# Nanobody variants against PurS

The target is the bacterial phosphoribosylformylglycinamidine synthase subunit PurS.

Target sequence: MPRVVVDVMPKPEILDPQGKAVQGALPRLGFSGVLDVRQGKRFELEVAEVSDAVLADVHRMAETLLSNPVIESFTVRVEDGQPA

Starting nanobody, numbered sequentially along the chain: QVQLVETGGGLVQPGGSLRLSCTASGFTYGFLVENWVRQAPGKGLEWLSGIIILDGGIYYADSVKGRFTISRDNAKNTLYLQMNSLQPDDTAVYFCAKSLYYDKDRPFAIEDIDYWGQGTQVTVSS

Co-folded model of the target and the binder:
Amino acid sequence: MPRVVVDVMPKPEILDPQGKAVQGALPRLGFSGVLDVRQGKRFELEVAEVSDAVLADVHRMAETLLSNPVIESFTVRVEDGQPA
Amino acid sequence: QVQLVETGGGLVQPGGSLRLSCTASGFTYGFLVENWVRQAPGKGLEWLSGIIILDGGIYYADSVKGRFTISRDNAKNTLYLQMNSLQPDDTAVYFCAKSLYYDKDRPFAIEDIDYWGQGTQVTVSS
């Protein structure tokens, strides 16, 4: 069963407050040498088929629901839906 | 096994036209990005044109804009490049290149291409 994976990350030039919160906590917890942390979202969509219509729907989802296109970017990959 | 096979290359006089075809086989899912890329003798890879399947967007490199037209026939699983007004500088090996991956910021990055055809030679000469 095919899987479509949508990964959403803040654009490089946009502040990522959750990543910054993690980054700020690391020295207190004994982790040194981490220069930056960026946090994102991963959506795994199990689809019945990978057709042009489904892909158009995935694109619309990614742009309108799964991401905020002003501050975030996304990637899409088609994978075999079999778990590891 | 996925295979991409280009056809339609050959020798043509300046000003002439060729239509390249790329047929994909061995694959049951759609690609997300489909491209044409060329390599002139002694040169690096030059991206020419691509289709983002996700939204239907069609894009061209400035060097070929207005002369080349990319298109798809879904029923035949075939990608086309219509090349018009060919010049000697267009002499190159032309590759079909397709991905199961799409990056909104860099949709045509050559390093993200999953599958390459063998290439077809186009020679433009008097």

All structures and binding changes here are computed predictions, not measurements.

## L54W

What does L54W do in the binder's CDR2? It brings a predicted gain and becomes the running best. Leucine lies against target L55, H59 and V76. Tryptophan trades L55 for A56 and adds a hydrogen bond to H59. Its broad ring may fit this target helix better than leucine does, though other contacts also change.

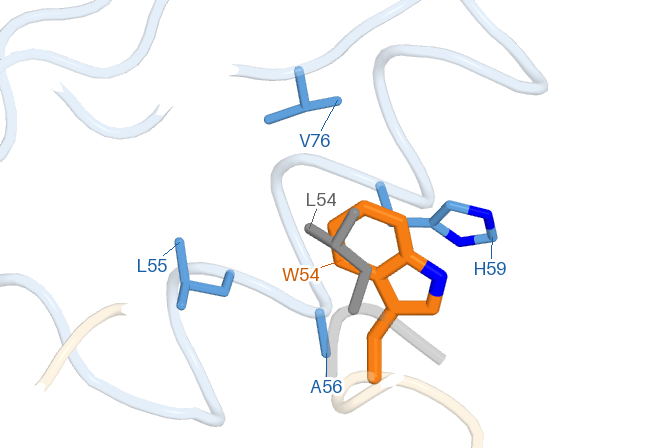
L54W beside target L55, A56, H59 and V76, with the old side chain gray, the new one orange and target residues blue. Each close-up shows one of several predicted models, with close polar atoms joined by dashes; the text follows the consensus of the predictions, so the two can differ.

## L100Y + D105N

How does L100Y + D105N fare in CDR3? The calculation strongly disfavors it. Both positions keep their contacts, with target V78 and S73 respectively, but the binder shifts and its W54 leaves target V76. The bulkier tyrosine may be hard to accommodate, although neither replacement is tested alone.

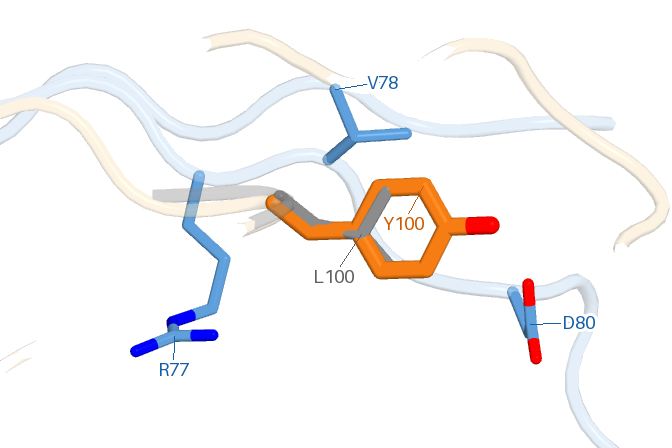
L100Y with target R77, V78 and D80.

## F27Y + K104H

What follows from F27Y in CDR1 and K104H in CDR3? Predicted binding is about level, and the running best stays. Either ring at position 27 only grazes target D80. H104 keeps the backbone hydrogen bond and packing with target F74 but loses lysine's salt bridge to target E63. That bridge may be dispensable, or new contacts may compensate, including a salt bridge from binder D105 to target K11.

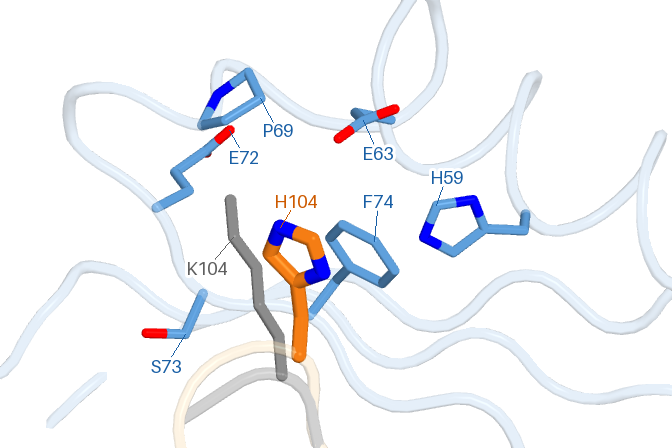
K104H among target residues including E63, S73 and F74.

## L32G + L100H

How does the calculation treat L32G + L100H? It predicts a large loss, with no reliable placement of the binder. In the running best, L32 in CDR1 rests on target L55, V76 and V78, and binder L100 also covers V78. Glycine removes one side chain and histidine makes the other more polar, probably leaving this hydrophobic patch poorly matched.

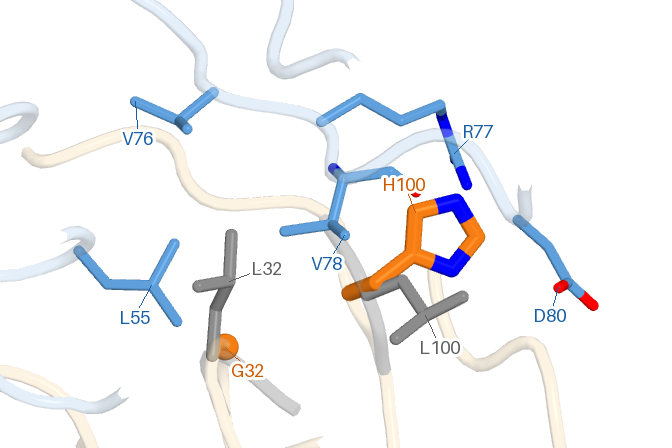
L32G + L100H overlaid on the earlier pose, with target L55, V76, R77, V78 and D80.

## Y101M + Y102M

What happens to CDR3 with Y101M + Y102M? The variant is heavily disfavored, and its bound position is uncertain. The tyrosines lie along a target strand, Y101 against T75 and R77, and Y102 against F74 and V76, with a backbone hydrogen bond to V76. Flexible methionines may lack the flat surfaces that support this pairing.

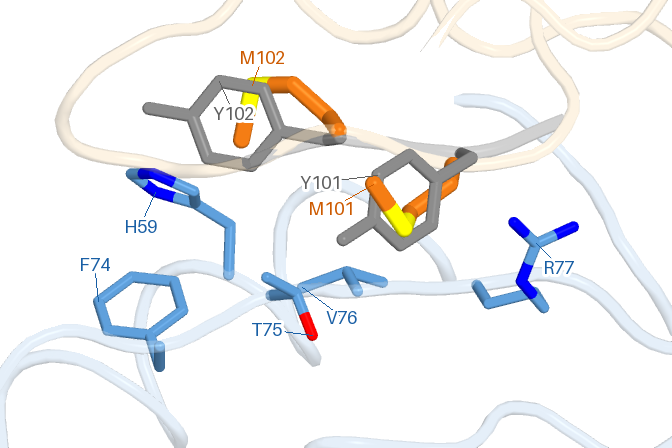
Y101M + Y102M with target H59, F74, T75, V76 and R77.

## Y29N + D105L

Where does Y29N + D105L lead? The calculation favors it, and both replacements join the running best. Position 29 in CDR1 only brushes target V50, before and after. In CDR3, leucine exchanges aspartate's hydrogen bond to target S73 for packing against target P12 and S73. A nonpolar side chain plausibly suits the proline ring, but either replacement could contribute.

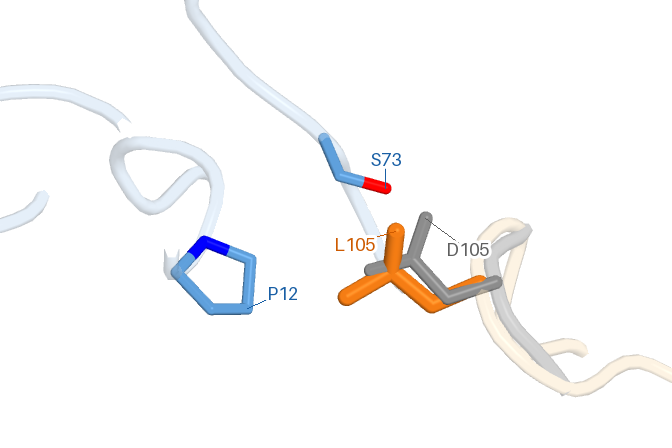
D105L with target P12 and S73.

## W54I + G57T

How does CDR2 take W54I + G57T? The result is a predicted loss. Isoleucine touches target L55 and H59, giving up tryptophan's contact with A56 and hydrogen bond to H59. Binder position 57 has no consistent contact either way, but replacing glycine could restrict the loop, so the cause remains open.

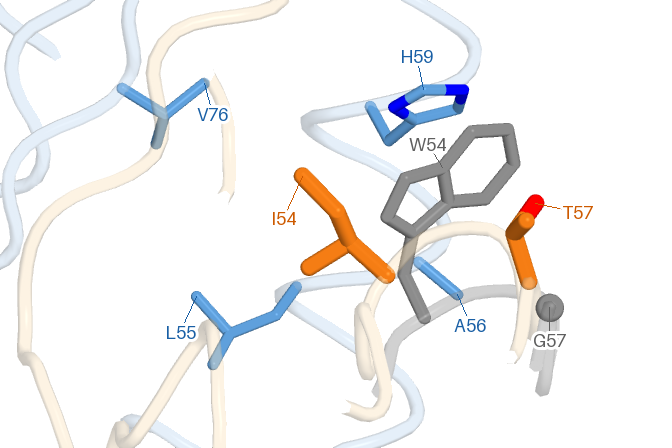
W54I + G57T with target L55, A56, H59 and V76.

## K104S + L105D

What comes of K104S + L105D? This pair is disfavored by the calculation. Serine keeps the contacts with target F74 and adds a hydrogen bond to its backbone, but the salt bridge to target E63 disappears. Aspartate swaps leucine's packing for a salt bridge to target K11 and a hydrogen bond to target S73. The new polar contacts apparently do not repay what is lost.

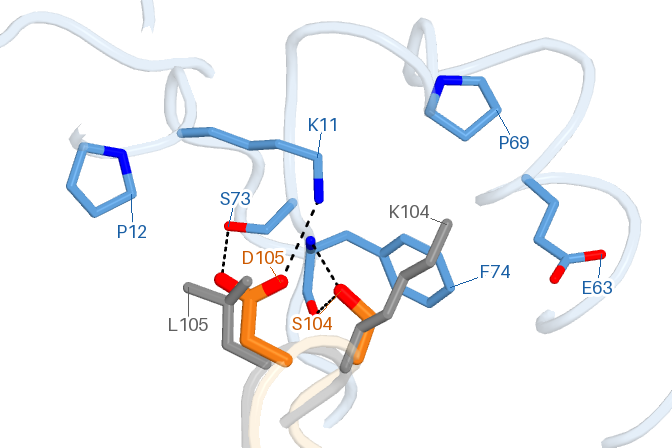
K104S + L105D with target K11, P12, E63, P69, S73 and F74.

## D114G

What is the effect of D114G in CDR3? Predicted binding weakens. The salt bridge to target R77 vanishes, and binder Y101 also loses contact with that arginine. The missing charge pair is a likely cause, perhaps alongside glycine's flexibility.

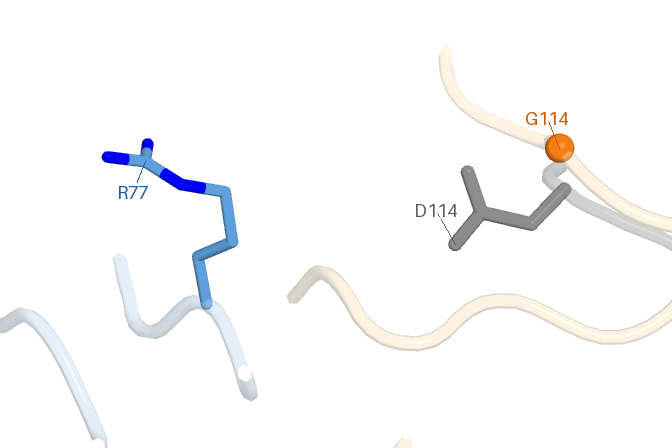
D114G with target R77.

## W54L + L105D

How does W54L + L105D, restoring two starting residues, compare with the running best? It gives a predicted loss. Position 54 loses its hydrogen bond to target H59, and position 105 trades packing at target P12 and S73 for a hydrogen bond to S73. Binder K104 also loses its salt bridge to target E63, while binder R72 gains one to target D52. The outcome agrees with the earlier preference for tryptophan over leucine.

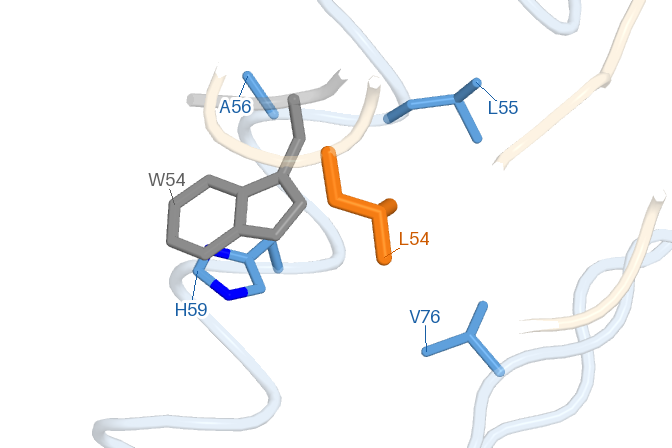
W54L with target L55, A56, H59 and V76.

## I53T + Y101E

What does I53T + Y101E yield? The calculation disfavors it. Position 53 in CDR2 scarcely reaches target D52 in either form. E101 stays against target R77 and forms a salt bridge with it, but loses tyrosine's contact with target T75. A ring spanning both residues may be worth more than an extra charge pair, though I53T could also matter.

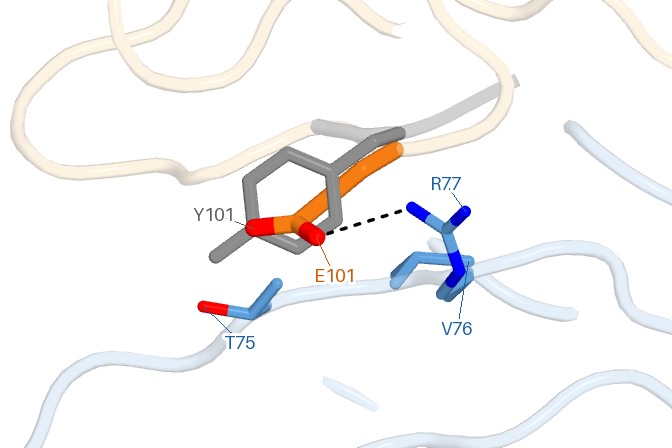
Y101E with target T75, V76 and R77.

## D114S

How does D114S fare? A predicted loss follows. Serine makes no lasting target contact, so the salt bridge to target R77 goes, while binder Y101 keeps its packing. Since serine and glycine both fall short, aspartate's negative charge is probably what counts.

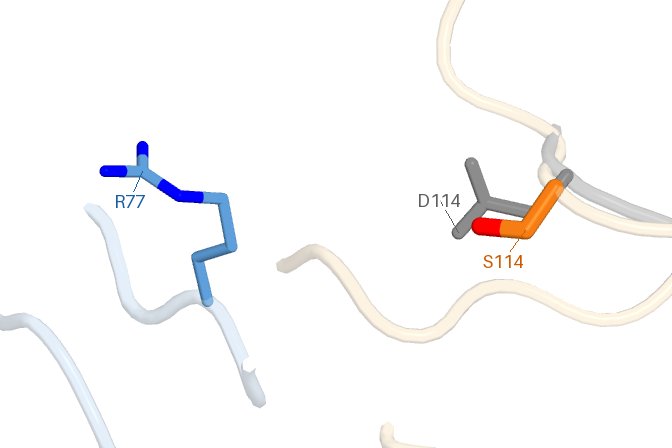
D114S with target R77.

## G30L + Y102G

What results from G30L + Y102G? The predicted loss is large, and no dependable binding arrangement emerges. Glycine at 102 removes the ring that sits against target F74 and V76. Binder G30 skims target V50, L55 and V78, where leucine might crowd the interface or distort CDR1. Either replacement could be responsible.

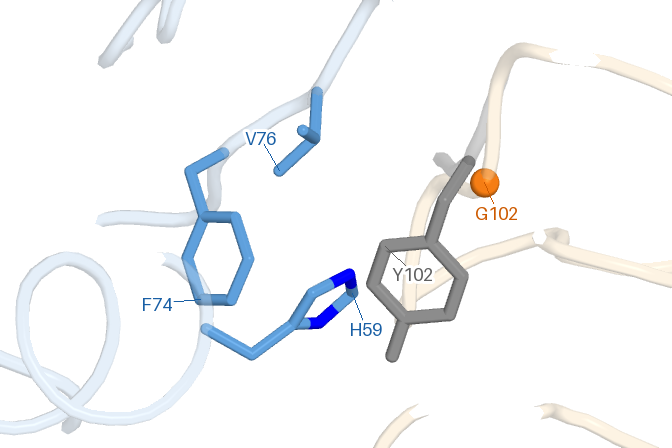
Y102G overlaid on the earlier pose, with target H59, F74 and V76.

## F27L + D112N

How does the calculation judge F27L + D112N? It favors the variant, which becomes the running best. F27 has no stable target contact, whereas L27 nestles against G81 and Q82 in the target's C-terminal tail. Binder G26 and T28 gain backbone hydrogen bonds to target A84 and Q82, respectively. Leucine may help CDR1 align with the tail. Position 112 in CDR3 has no regular contact before or after, but could act indirectly.

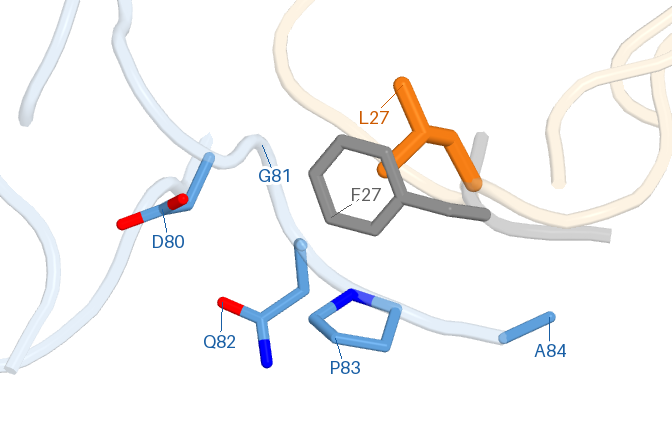
F27L with target D80, G81, Q82, P83 and A84.

## W54P + Y101F

What does W54P + Y101F do? The prediction hardly moves, so the running best is kept. Phenylalanine preserves the packing on target T75 and R77, suggesting that tyrosine's hydroxyl is unnecessary. Proline retains only packing against target H59, while binder N29 and Y102 gain contacts with target S51 and H59, respectively. These may compensate, but the contacts do not clearly explain why proline seems tolerated when leucine is disfavored.

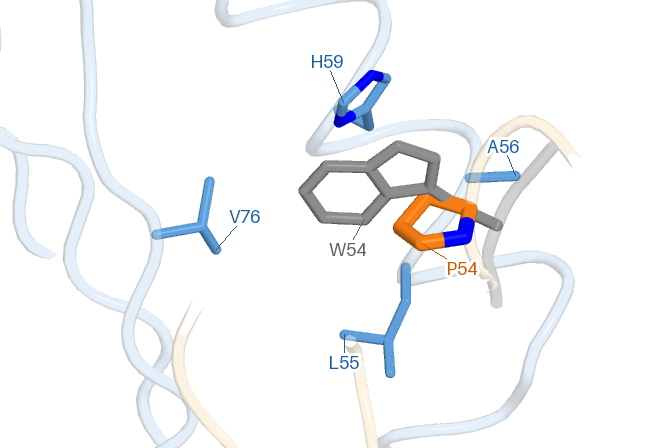
W54P with target L55, A56, H59 and V76.

## T28D + Y102T

Where does T28D + Y102T land? It is strongly disfavored by the calculation. T102 keeps the backbone hydrogen bond to target V76 but loses the ring's packing on F74 and V76. D28 loses threonine's contacts with target Q82 and A84, and binder G26 and L27 also release the tail. Two regions suffer together, so their shares cannot be separated.

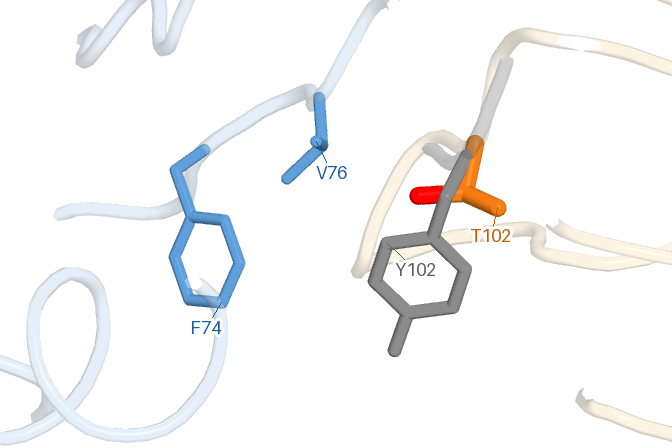
Y102T with target F74 and V76.

## The design with F27L + Y29N + L54W + D105L + D112N

The overall best carries these replacements and shows a large predicted gain over the start. In its confidently modelled interface, binder N29 also touches target V50 and Q82, hydrogen bonds to target D52, and pairs backbones with Q82.

Final sequence: QVQLVETGGGLVQPGGSLRLSCTASGLTNGFLVENWVRQAPGKGLEWLSGIIIWDGGIYYADSVKGRFTISRDNAKNTLYLQMNSLQPDDTAVYFCAKSLYYDKLRPFAIENIDYWGQGTQVTVSS

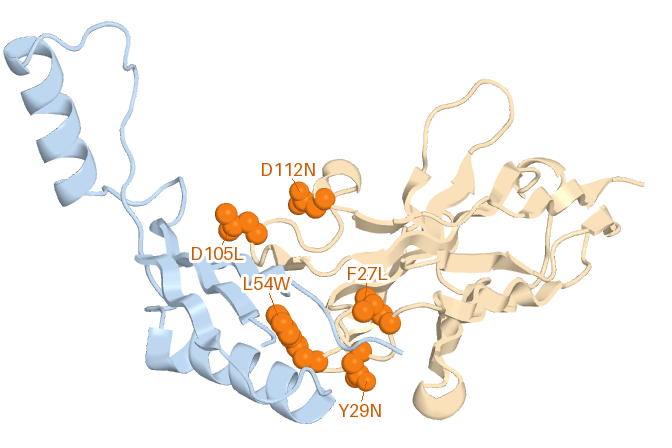
The final complex, with the target pale blue, the binder pale orange and side chains that differ from the start as orange spheres.

## What PurS wants from a binder

The predictions favor a CDR3 that pairs its backbone with the target strand, through binder positions 100, 102 and 104 facing target V78, V76 and F74. Around this pairing they favor leucines at 32 and 100 on the hydrophobic patch, an aromatic ring at 101, tyrosine at 102, and aspartate at 114 opposite target R77.

At the edges, they favor tryptophan over leucine at 54, although a proline variant scores similarly. Paired replacements support leucine at 105 near target P12, and L27, T28 and N29 along the target's tail. Binder K104 reaches target E63, but histidine appears tolerable there.

The predictions argue against removing the charge at 114 and, on the evidence of paired replacements, against giving up the central leucines or aromatic rings. Every large predicted loss includes a replacement at binder position 100 or 102.